Student: The target is ribosome maturation factor RimP from a Tissierellia bacterium, perhaps only one domain of it: MSKRSVVELVTDILQPFLDKQGLELYDIEFIKEDGERYLRVYVDKEPAIGLDDCEKVSKFLSDELDRQDPIKEKYYLEVSSPGAERLLRKPSDYQKYQGHKVEVQLMRPLEGLNRYTGKLISKDDASLKLELRPKKYITIPVELIDYVKNILEI
The binder is a nanobody of 123 residues, numbered straight along the chain, and it starts as: QVQLVESGGGLVQAGGSLRLSCAASGSISRIGDMGWYRQAPGKERELVAAIYRDGSTKYADSVKGRFTISRDNAKNTVYLQMNSLKPEDTAVYYCNFRGSYRRGDVIISINYWGKGTPVTVSS

Here is the predicted structure of the unmutated complex.
Amino acid sequence: MSKRSVVELVTDILQPFLDKQGLELYDIEFIKEDGERYLRVYVDKEPAIGLDDCEKVSKFLSDELDRQDPIKEKYYLEVSSPGAERLLRKPSDYQKYQGHKVEVQLMRPLEGLNRYTGKLISKDDASLKLELRPKKYITIPVELIDYVKNILEI
Amino acid sequence: QVQLVESGGGLVQAGGSLRLSCAASGSISRIGDMGWYRQAPGKERELVAAIYRDGSTKYADSVKGRFTISRDNAKNTVYLQMNSLKPEDTAVYYCNFRGSYRRGDVIISINYWGKGTPVTVSS
């Protein structure tokens, strides 16, 4: 038996189904909150996720987890649409959010800061360019980036 | 396709009022809890008000006495009446649906978010 984590195992179960349905696995977590264990699956769809999409995923996953019984502790299964502040993970995300405000978290400091917020100008395989304020830029090597997240603008 | 569509947001001066609406765009197969959450830029999403399937309500302390949640089951619509607005209320407001059911020993829930409606309260 593989030593896969619950998250890895559930991802392996879900990915073929999501691909067939035209759905994206945005995130998945297996966490303990207030004494209860939660398996949370976040799914998305272009141009927009529907409630019925979440229902299909929940039915599929609950059926497969019942059949395989891979989680021996009591847990809650939750299927959720994602939040508004999205992690940028794919090259297409960086195209979609070009010109938008983003937060860039670093694994180690660059020029004295480990987090930058600004307008996303561009990203390629080597670096991400951010406008911190008008005509003030920073170029961040990709290997320093922990995550990039779009930030709501009010 | 069933979506939650928020409306009624916008720009308002402090002390003013807004009424947010959240309508389902189709049949919802389960009666569930509904609510309003808000998220300011770079902040975590927080509960503003919830109305549960039994009709009971819950409010964040910061909005008690100023905001009222209500539901029109005939229209599958949830409202948030926001009075005495403050600049601190500036955020994107999201409608939320949470439906739960039991399958065997596992409780399964759907947690669905609308796209949000921005609210800006100027001083």
How does this starting design sit on the target?

Tutor: Mostly through CDR3, its longest loop. In the model, binder residues Ile107, Ser109 and Asn111 pair backbone to backbone with the target strand running from Leu77 to Ser81. Binder Tyr112 rests among target Ile49, Gly50, Leu51 and Ser81, while Phe97 covers Leu51. Two charged pairs help: binder Arg98 with target Glu78, and binder Arg103 with target Asp63. Framework residues touch Leu51 and the target's tail near Leu152 and Ile154. Both the structures and the shifts in binding described here are computed, the latter from a structure prediction model's interface score for each variant; none is measured.

Student: Take the mutant with two replacements, F97I and I110W. What do the old residues touch?

Tutor: Phe97 packs against target Leu51, and Ile110 against Cys54 and Glu55. The double mutant is strongly disfavored by the calculation, so the parent sequence stays unchanged. The model finds no firm placement for either new side chain, so there are no contacts to interpret. Bulky Trp110 may crowd its surroundings, but the pair cannot say which replacement does the harm.

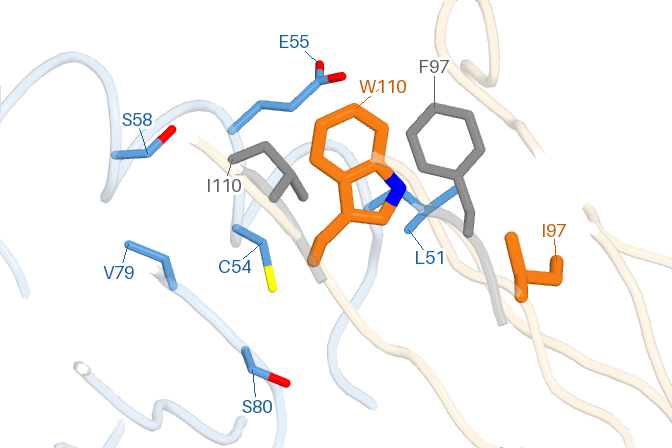
Close-up of F97I and I110W near target Leu51, Cys54 and Glu55, with old side chains gray, new ones orange and target residues blue. Here and below, any dashes link polar atoms that lie close in one sampled model; the description keeps to bonds found in a majority of the models.

Student: What about I108V, a replacement that only trims the side chain?

Tutor: Ile108 packs on target Ser62 and Leu77. With valine, predicted affinity increases, and I108V joins the parent sequence. Val108 keeps Leu77 but gives up Ser62, while binder Tyr101 gains a hydrogen bond to target Ser58. Perhaps the smaller hydrophobic side chain simply fits better here.

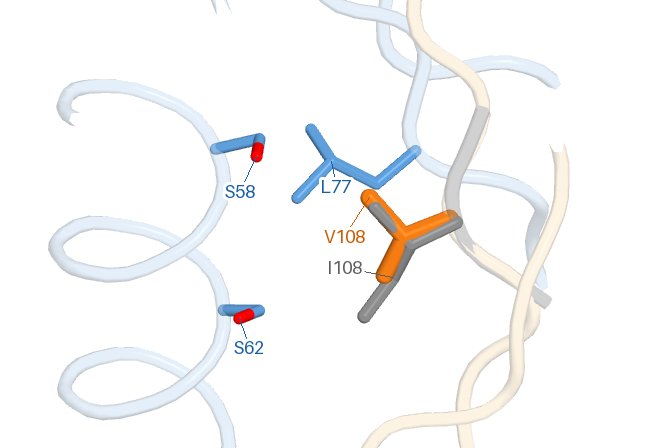
Close-up of I108V with target Ser58, Ser62 and Leu77.

Student: Now Y112K. Tyr112 has many neighbors, doesn't it?

Tutor: Yes. It packs on target Ile49, Gly50, Leu51 and Ser81, and its side chain hydrogen-bonds to the backbone of Ile49. The lysine mutant is predicted to bind far more weakly, and the parent sequence keeps its tyrosine. The model cannot place Lys112 with confidence. A likely reason is that a flexible, charged chain replaces an aromatic ring in a largely nonpolar site.

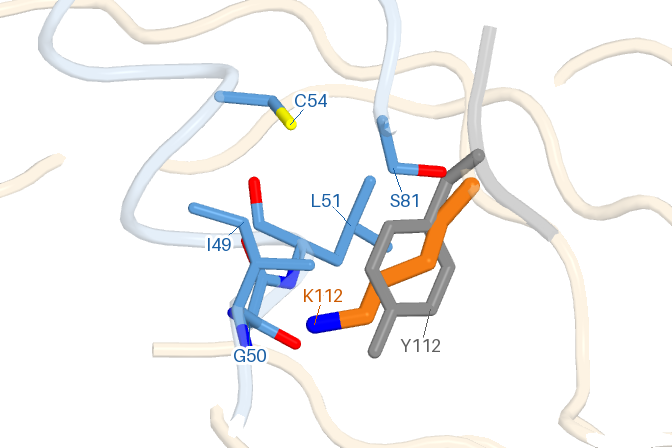
Close-up of Y112K, laid onto the earlier design's pose, with target Ile49, Gly50, Leu51 and Ser81.

Student: And I107V, on the strand-pairing stretch?

Tutor: Ile107 packs on target Tyr76 and pairs backbone to backbone with Leu77. The modelled interaction is essentially unchanged, so the replacement is not carried forward. Val107 makes the same contacts, as one might expect from two similar hydrophobic side chains.

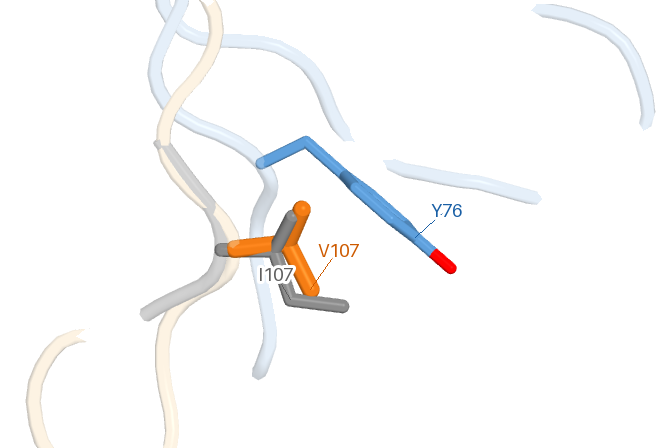
Close-up of I107V with target Tyr76.

Student: The next mutant pairs Y101E with R103A. What is at stake?

Tutor: Tyr101 hydrogen-bonds to target Ser58. Arg103 forms a salt bridge with Asp63 and packs on Ser62, though it also lies close to the like-charged Lys59. Together the replacements are disfavored by the calculation, and the parent sequence keeps both old residues. The binder shifts in the model: Glu101 now lies against Leu51, and Ala103 has no lasting contact. Alanine has no charge to offer Asp63, which may contribute, but the two effects cannot be separated.

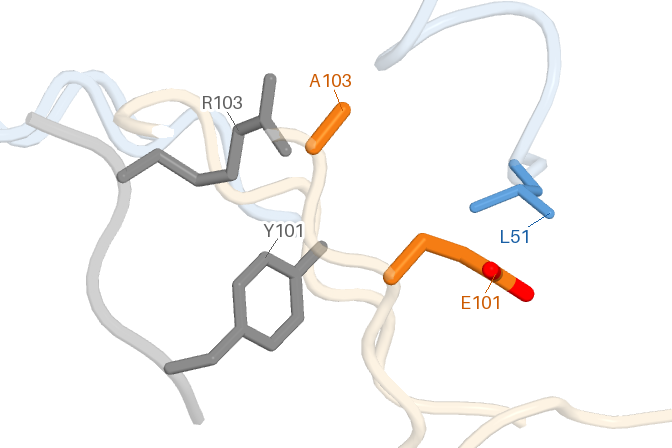
Close-up of Y101E and R103A with target Leu51, the old binder laid onto the new pose.

Student: Then S29R together with Y112S?

Tutor: Ser29, in CDR1, hydrogen-bonds to target Glu55 in the starting design, and Tyr112 fills the site around Leu51 described earlier. Predicted affinity decreases sharply, and neither replacement is kept. Neither new residue is placed with confidence. Serine is too small to replace the tyrosine ring, a plausible cause, but the effect of S29R remains unknown.

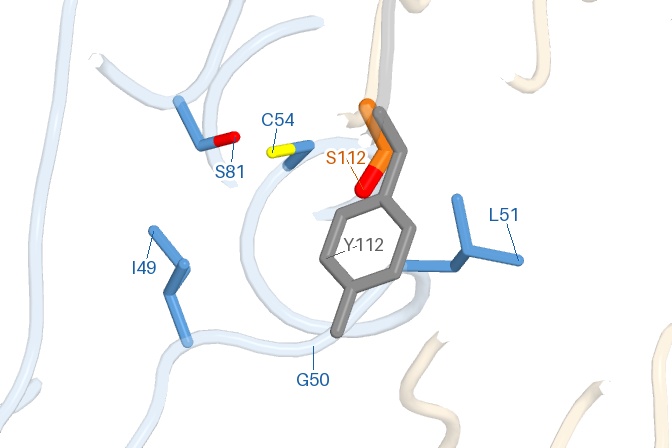
Close-up of Y112S with target Ile49, Gly50, Leu51 and Ser81.

Student: Can R103Y tell us about Arg103 by itself?

Tutor: It can, since it is a single replacement, and it swaps the residue that bridges to target Asp63 for an uncharged aromatic one. The mutant is predicted to bind much more weakly, so Arg103 stays in the parent sequence. Tyr103 finds a hydrogen bond to Ser58 instead. That probably doesn't make up for losing the positive charge beside an acidic residue.

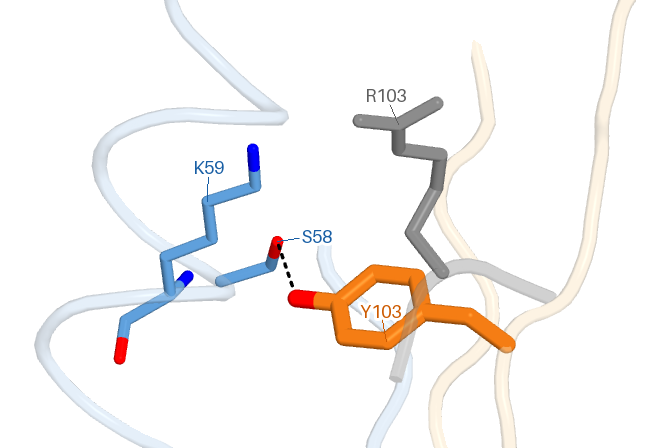
Close-up of R103Y with target Ser58 and Lys59, the old binder laid onto the new pose.

Student: G104S comes right beside it. Does Gly104 touch anything?

Tutor: Nothing lasting. For the serine mutant the calculation shows no real change, and the parent sequence keeps glycine. Ser104 does gain a hydrogen bond to target Asp66, so one added polar contact seems to count for little here.

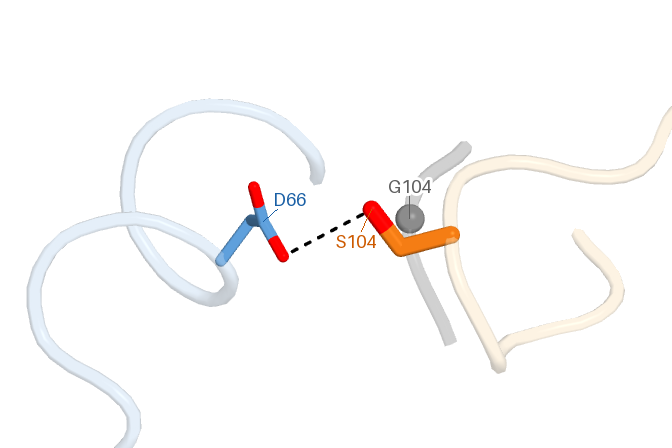
Close-up of G104S with target Asp66.

Student: And S109T, in the middle of the strand pairing?

Tutor: Ser109 pairs through its backbone with target Leu77 and Val79, and packs on Glu78. The threonine mutant is favored by the calculation, and S109T enters the parent sequence. The backbone pairing is kept, while the packing on Glu78 is no longer seen. The contacts therefore don't explain the gain.

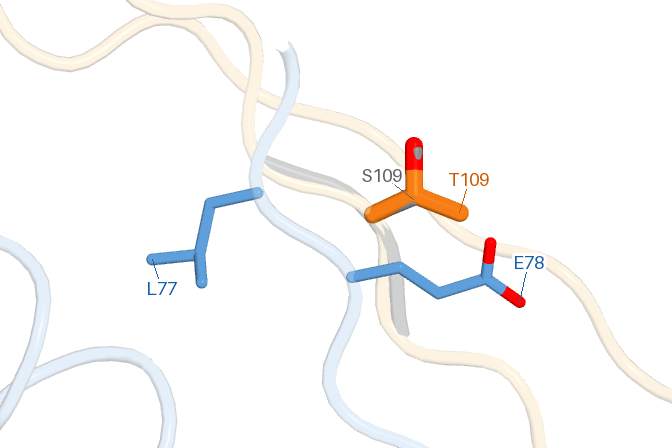
Close-up of S109T with target Leu77 and Glu78.

Student: Back to position 97, with F97M alone. Can methionine cover Leu51 as phenylalanine does?

Tutor: Both are hydrophobic, but only phenylalanine is aromatic. The modelled interaction gets far weaker, and Phe97 stays. Met97 has no steady contact with the target. Elsewhere, binder Arg98 loses its bridge to Glu78, and hydrogen bonds from Gln1 to Asp53 and from Asn111 to Ser80 disappear. Small new contacts by Arg30 and Thr109 don't offset this. The flexible methionine probably covers Leu51 less well than a flat ring.

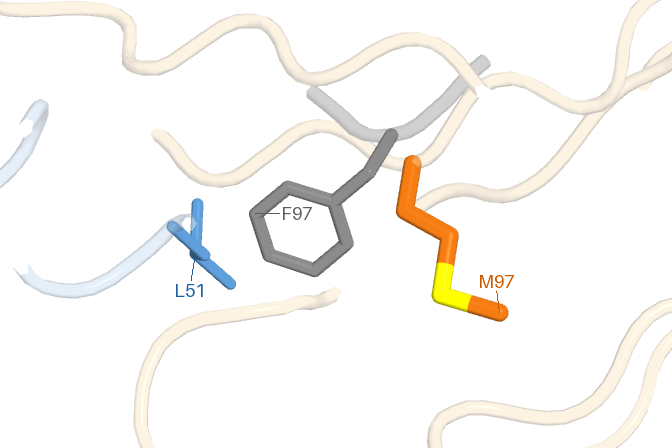
Close-up of F97M with target Leu51.

Student: The next mutant combines V108R and Y112S. What do the parent's residues do?

Tutor: Val108 packs on target Leu77, and Tyr112 holds its usual site. The pair is heavily disfavored by the calculation, and the parent sequence is unchanged. Arg108 does form a salt bridge with Glu78 and packs on Tyr76, but Ser112 has no steady contact and the whole pose changes. The new charge pair evidently doesn't rescue the mutant; how much each replacement costs is unclear.

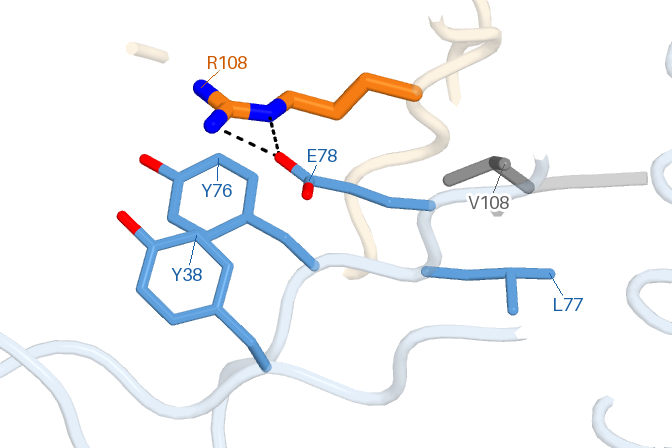
Close-up of V108R with target Tyr76, Leu77 and Glu78, the old binder laid onto the new pose.

Student: What of T109L, which puts a larger hydrophobic residue where threonine now sits?

Tutor: Thr109 works through its backbone, paired with Leu77 and Val79. Predicted affinity holds steady, so threonine remains. Leu109 keeps that pairing and adds packing on Tyr76 and Glu78, while binder Arg98 and Asn111 lose their contacts with Glu78. Gains and losses may cancel.

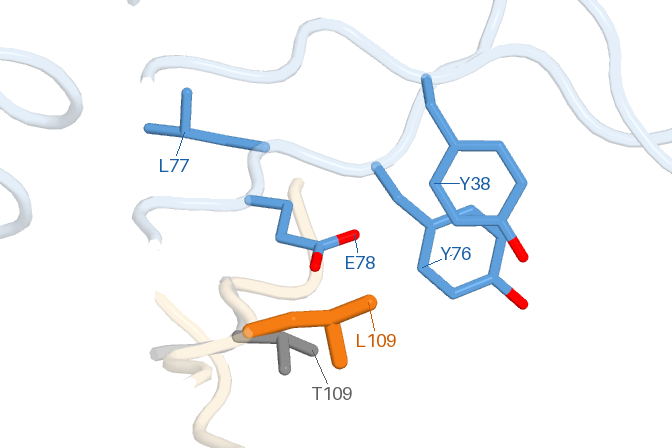
Close-up of T109L with target Tyr76, Leu77 and Glu78.

Student: And R98Y with Y101E?

Tutor: Arg98 bridges to target Glu78, and Tyr101 hydrogen-bonds to Ser58, both to its side chain and to its backbone. This double mutant is predicted to bind far more weakly, and both old residues stay. The pose moves: Tyr98 reaches Ser81, Pro82 and Gly83, and Glu101 only grazes Leu51. Losing the Glu78 bridge is not a sufficient explanation, because T109L loses it too at no predicted cost.

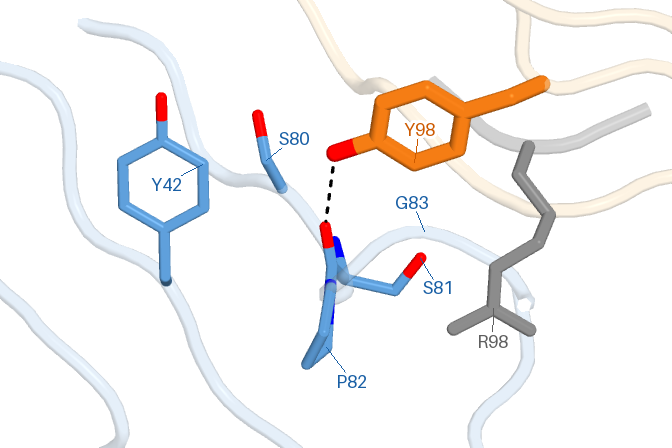
Close-up of R98Y with target Ser81, Pro82 and Gly83, the old binder laid onto the new pose.

Student: Next, F97A and Y101D together?

Tutor: The old residues are Phe97 on Leu51 and Tyr101 bonded to Ser58. Predicted affinity drops steeply, and the parent sequence stays as it is. Neither Ala97 nor Asp101 keeps a steady contact. Binder Ile31 moves onto Leu51, and Arg103 trades its bridge to Asp66 for contacts with Lys59 and Ser62. Alanine is probably too small to cover Leu51, though Y101D may share the blame.

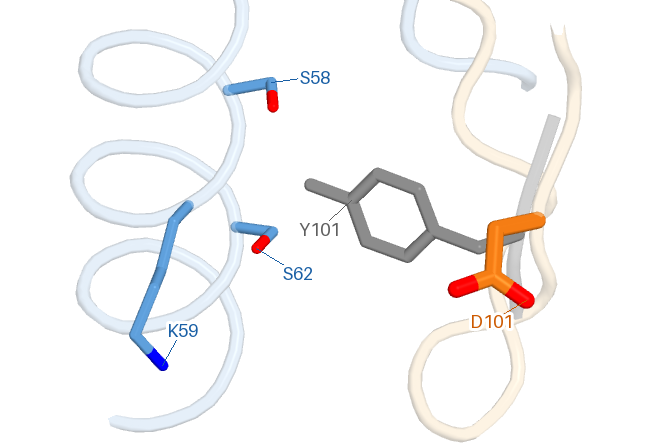
Close-up of Y101D with target Ser58, Lys59 and Ser62.

Student: Now G99Y with I110V. Does Gly99 do anything at the interface?

Tutor: It has no steady contact, whereas Ile110 packs on target Glu55 and Ser58. The double mutant is predicted to bind more tightly, and both replacements enter the parent sequence. Tyr99 packs on Glu55 and hydrogen-bonds to it, and Val110 sits against Cys54 and Glu55. Thr109 also packs on Glu78, while Trp113 leaves Gly83. The new tyrosine contacts may help, but the credit belongs to the pair.

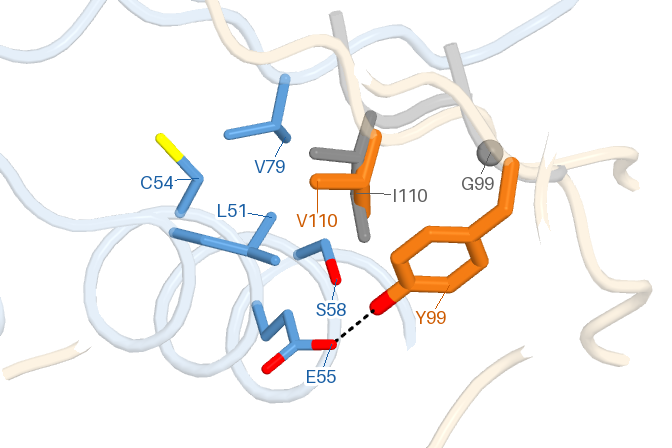
Close-up of G99Y and I110V with target Cys54, Glu55 and Ser58.

Student: Y112N returns to the tyrosine site. Asparagine is polar but uncharged, so how does it do?

Tutor: It replaces a ring that packs on Ile49, Gly50, Leu51 and Ser81. The mutant is disfavored, though less severely than Y112K, and Tyr112 stays. Asn112 still touches Gly50 and Leu51 and hydrogen-bonds to Ser81 and the backbone of Leu51, but contact with Ile49 is gone. Lost aromatic bulk is the likely reason.

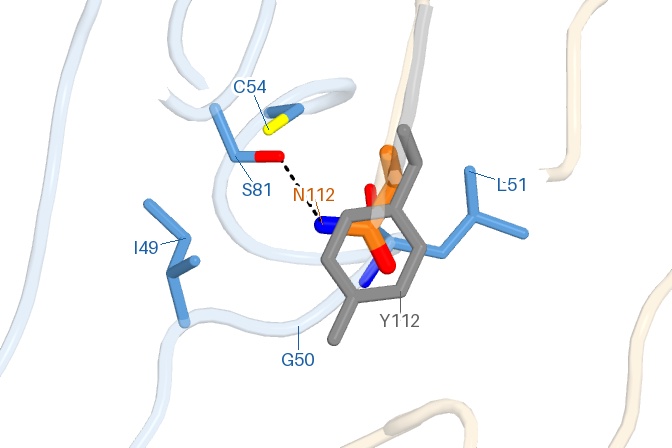
Close-up of Y112N with target Ile49, Gly50, Leu51 and Ser81.

Student: And F97Y, which keeps a ring on Leu51?

Tutor: It adds only a hydroxyl group to the residue covering Leu51. The calculation sees no meaningful difference, so Phe97 remains. Tyr97 still packs on Leu51. Gln39 gains contacts with Glu85, while Tyr101 loses a hydrogen bond to the backbone of Lys59. Keeping the aromatic ring probably matters more than the hydroxyl.

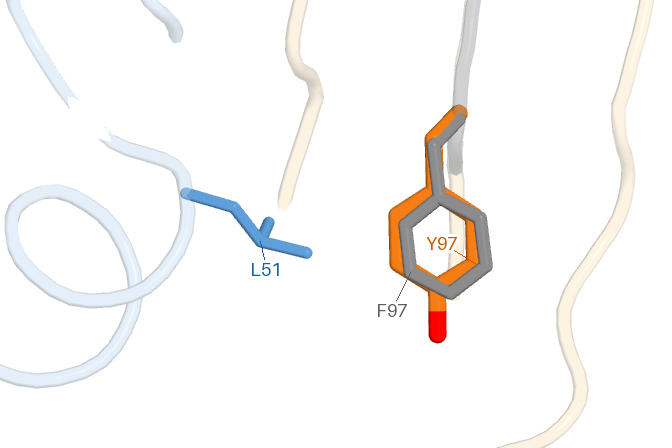
Close-up of F97Y with target Leu51.

Student: Which design comes out best overall?

Tutor: The parent sequence carrying G99Y, I108V, S109T and I110V, predicted to bind far more tightly than the starting design: QVQLVESGGGLVQAGGSLRLSCAASGSISRIGDMGWYRQAPGKERELVAAIYRDGSTKYADSVKGRFTISRDNAKNTVYLQMNSLKPEDTAVYYCNFRYSYRRGDVIVTVNYWGKGTPVTVSS

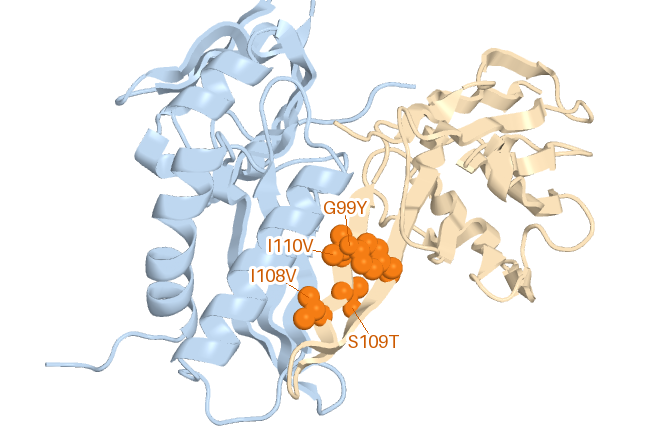
The whole final complex, target pale blue and binder pale orange, with side chains that differ from the start as orange spheres.

Student: So what does this target want from a binder?

Tutor: The predictions favor an aromatic residue at 97 to cover Leu51: phenylalanine and tyrosine do equally well, methionine fails alone, and isoleucine and alanine fail within pairs. They favor tyrosine at 112, where lysine and asparagine each lose and serine loses in both pairs. At 103 they favor arginine, facing the acidic Asp63 and Asp66.

Along the strand, backbone pairing does much of the work. Small or medium hydrophobic residues suit 107 and 108, with valine preferred at 108, and threonine or leucine serves at 109. Tyrosine at 99 and valine at 110 are favored only as a pair. Position 104 tolerates glycine or serine.

Avoid losing the ring at 97 or 112, or the positive charge at 103. Be wary of an acidic residue at 101 and of replacing Arg98, though those losses come only from double mutants. A new hydrogen bond or salt bridge is no guarantee of a better prediction, and whether any of these designs really binds is still unknown.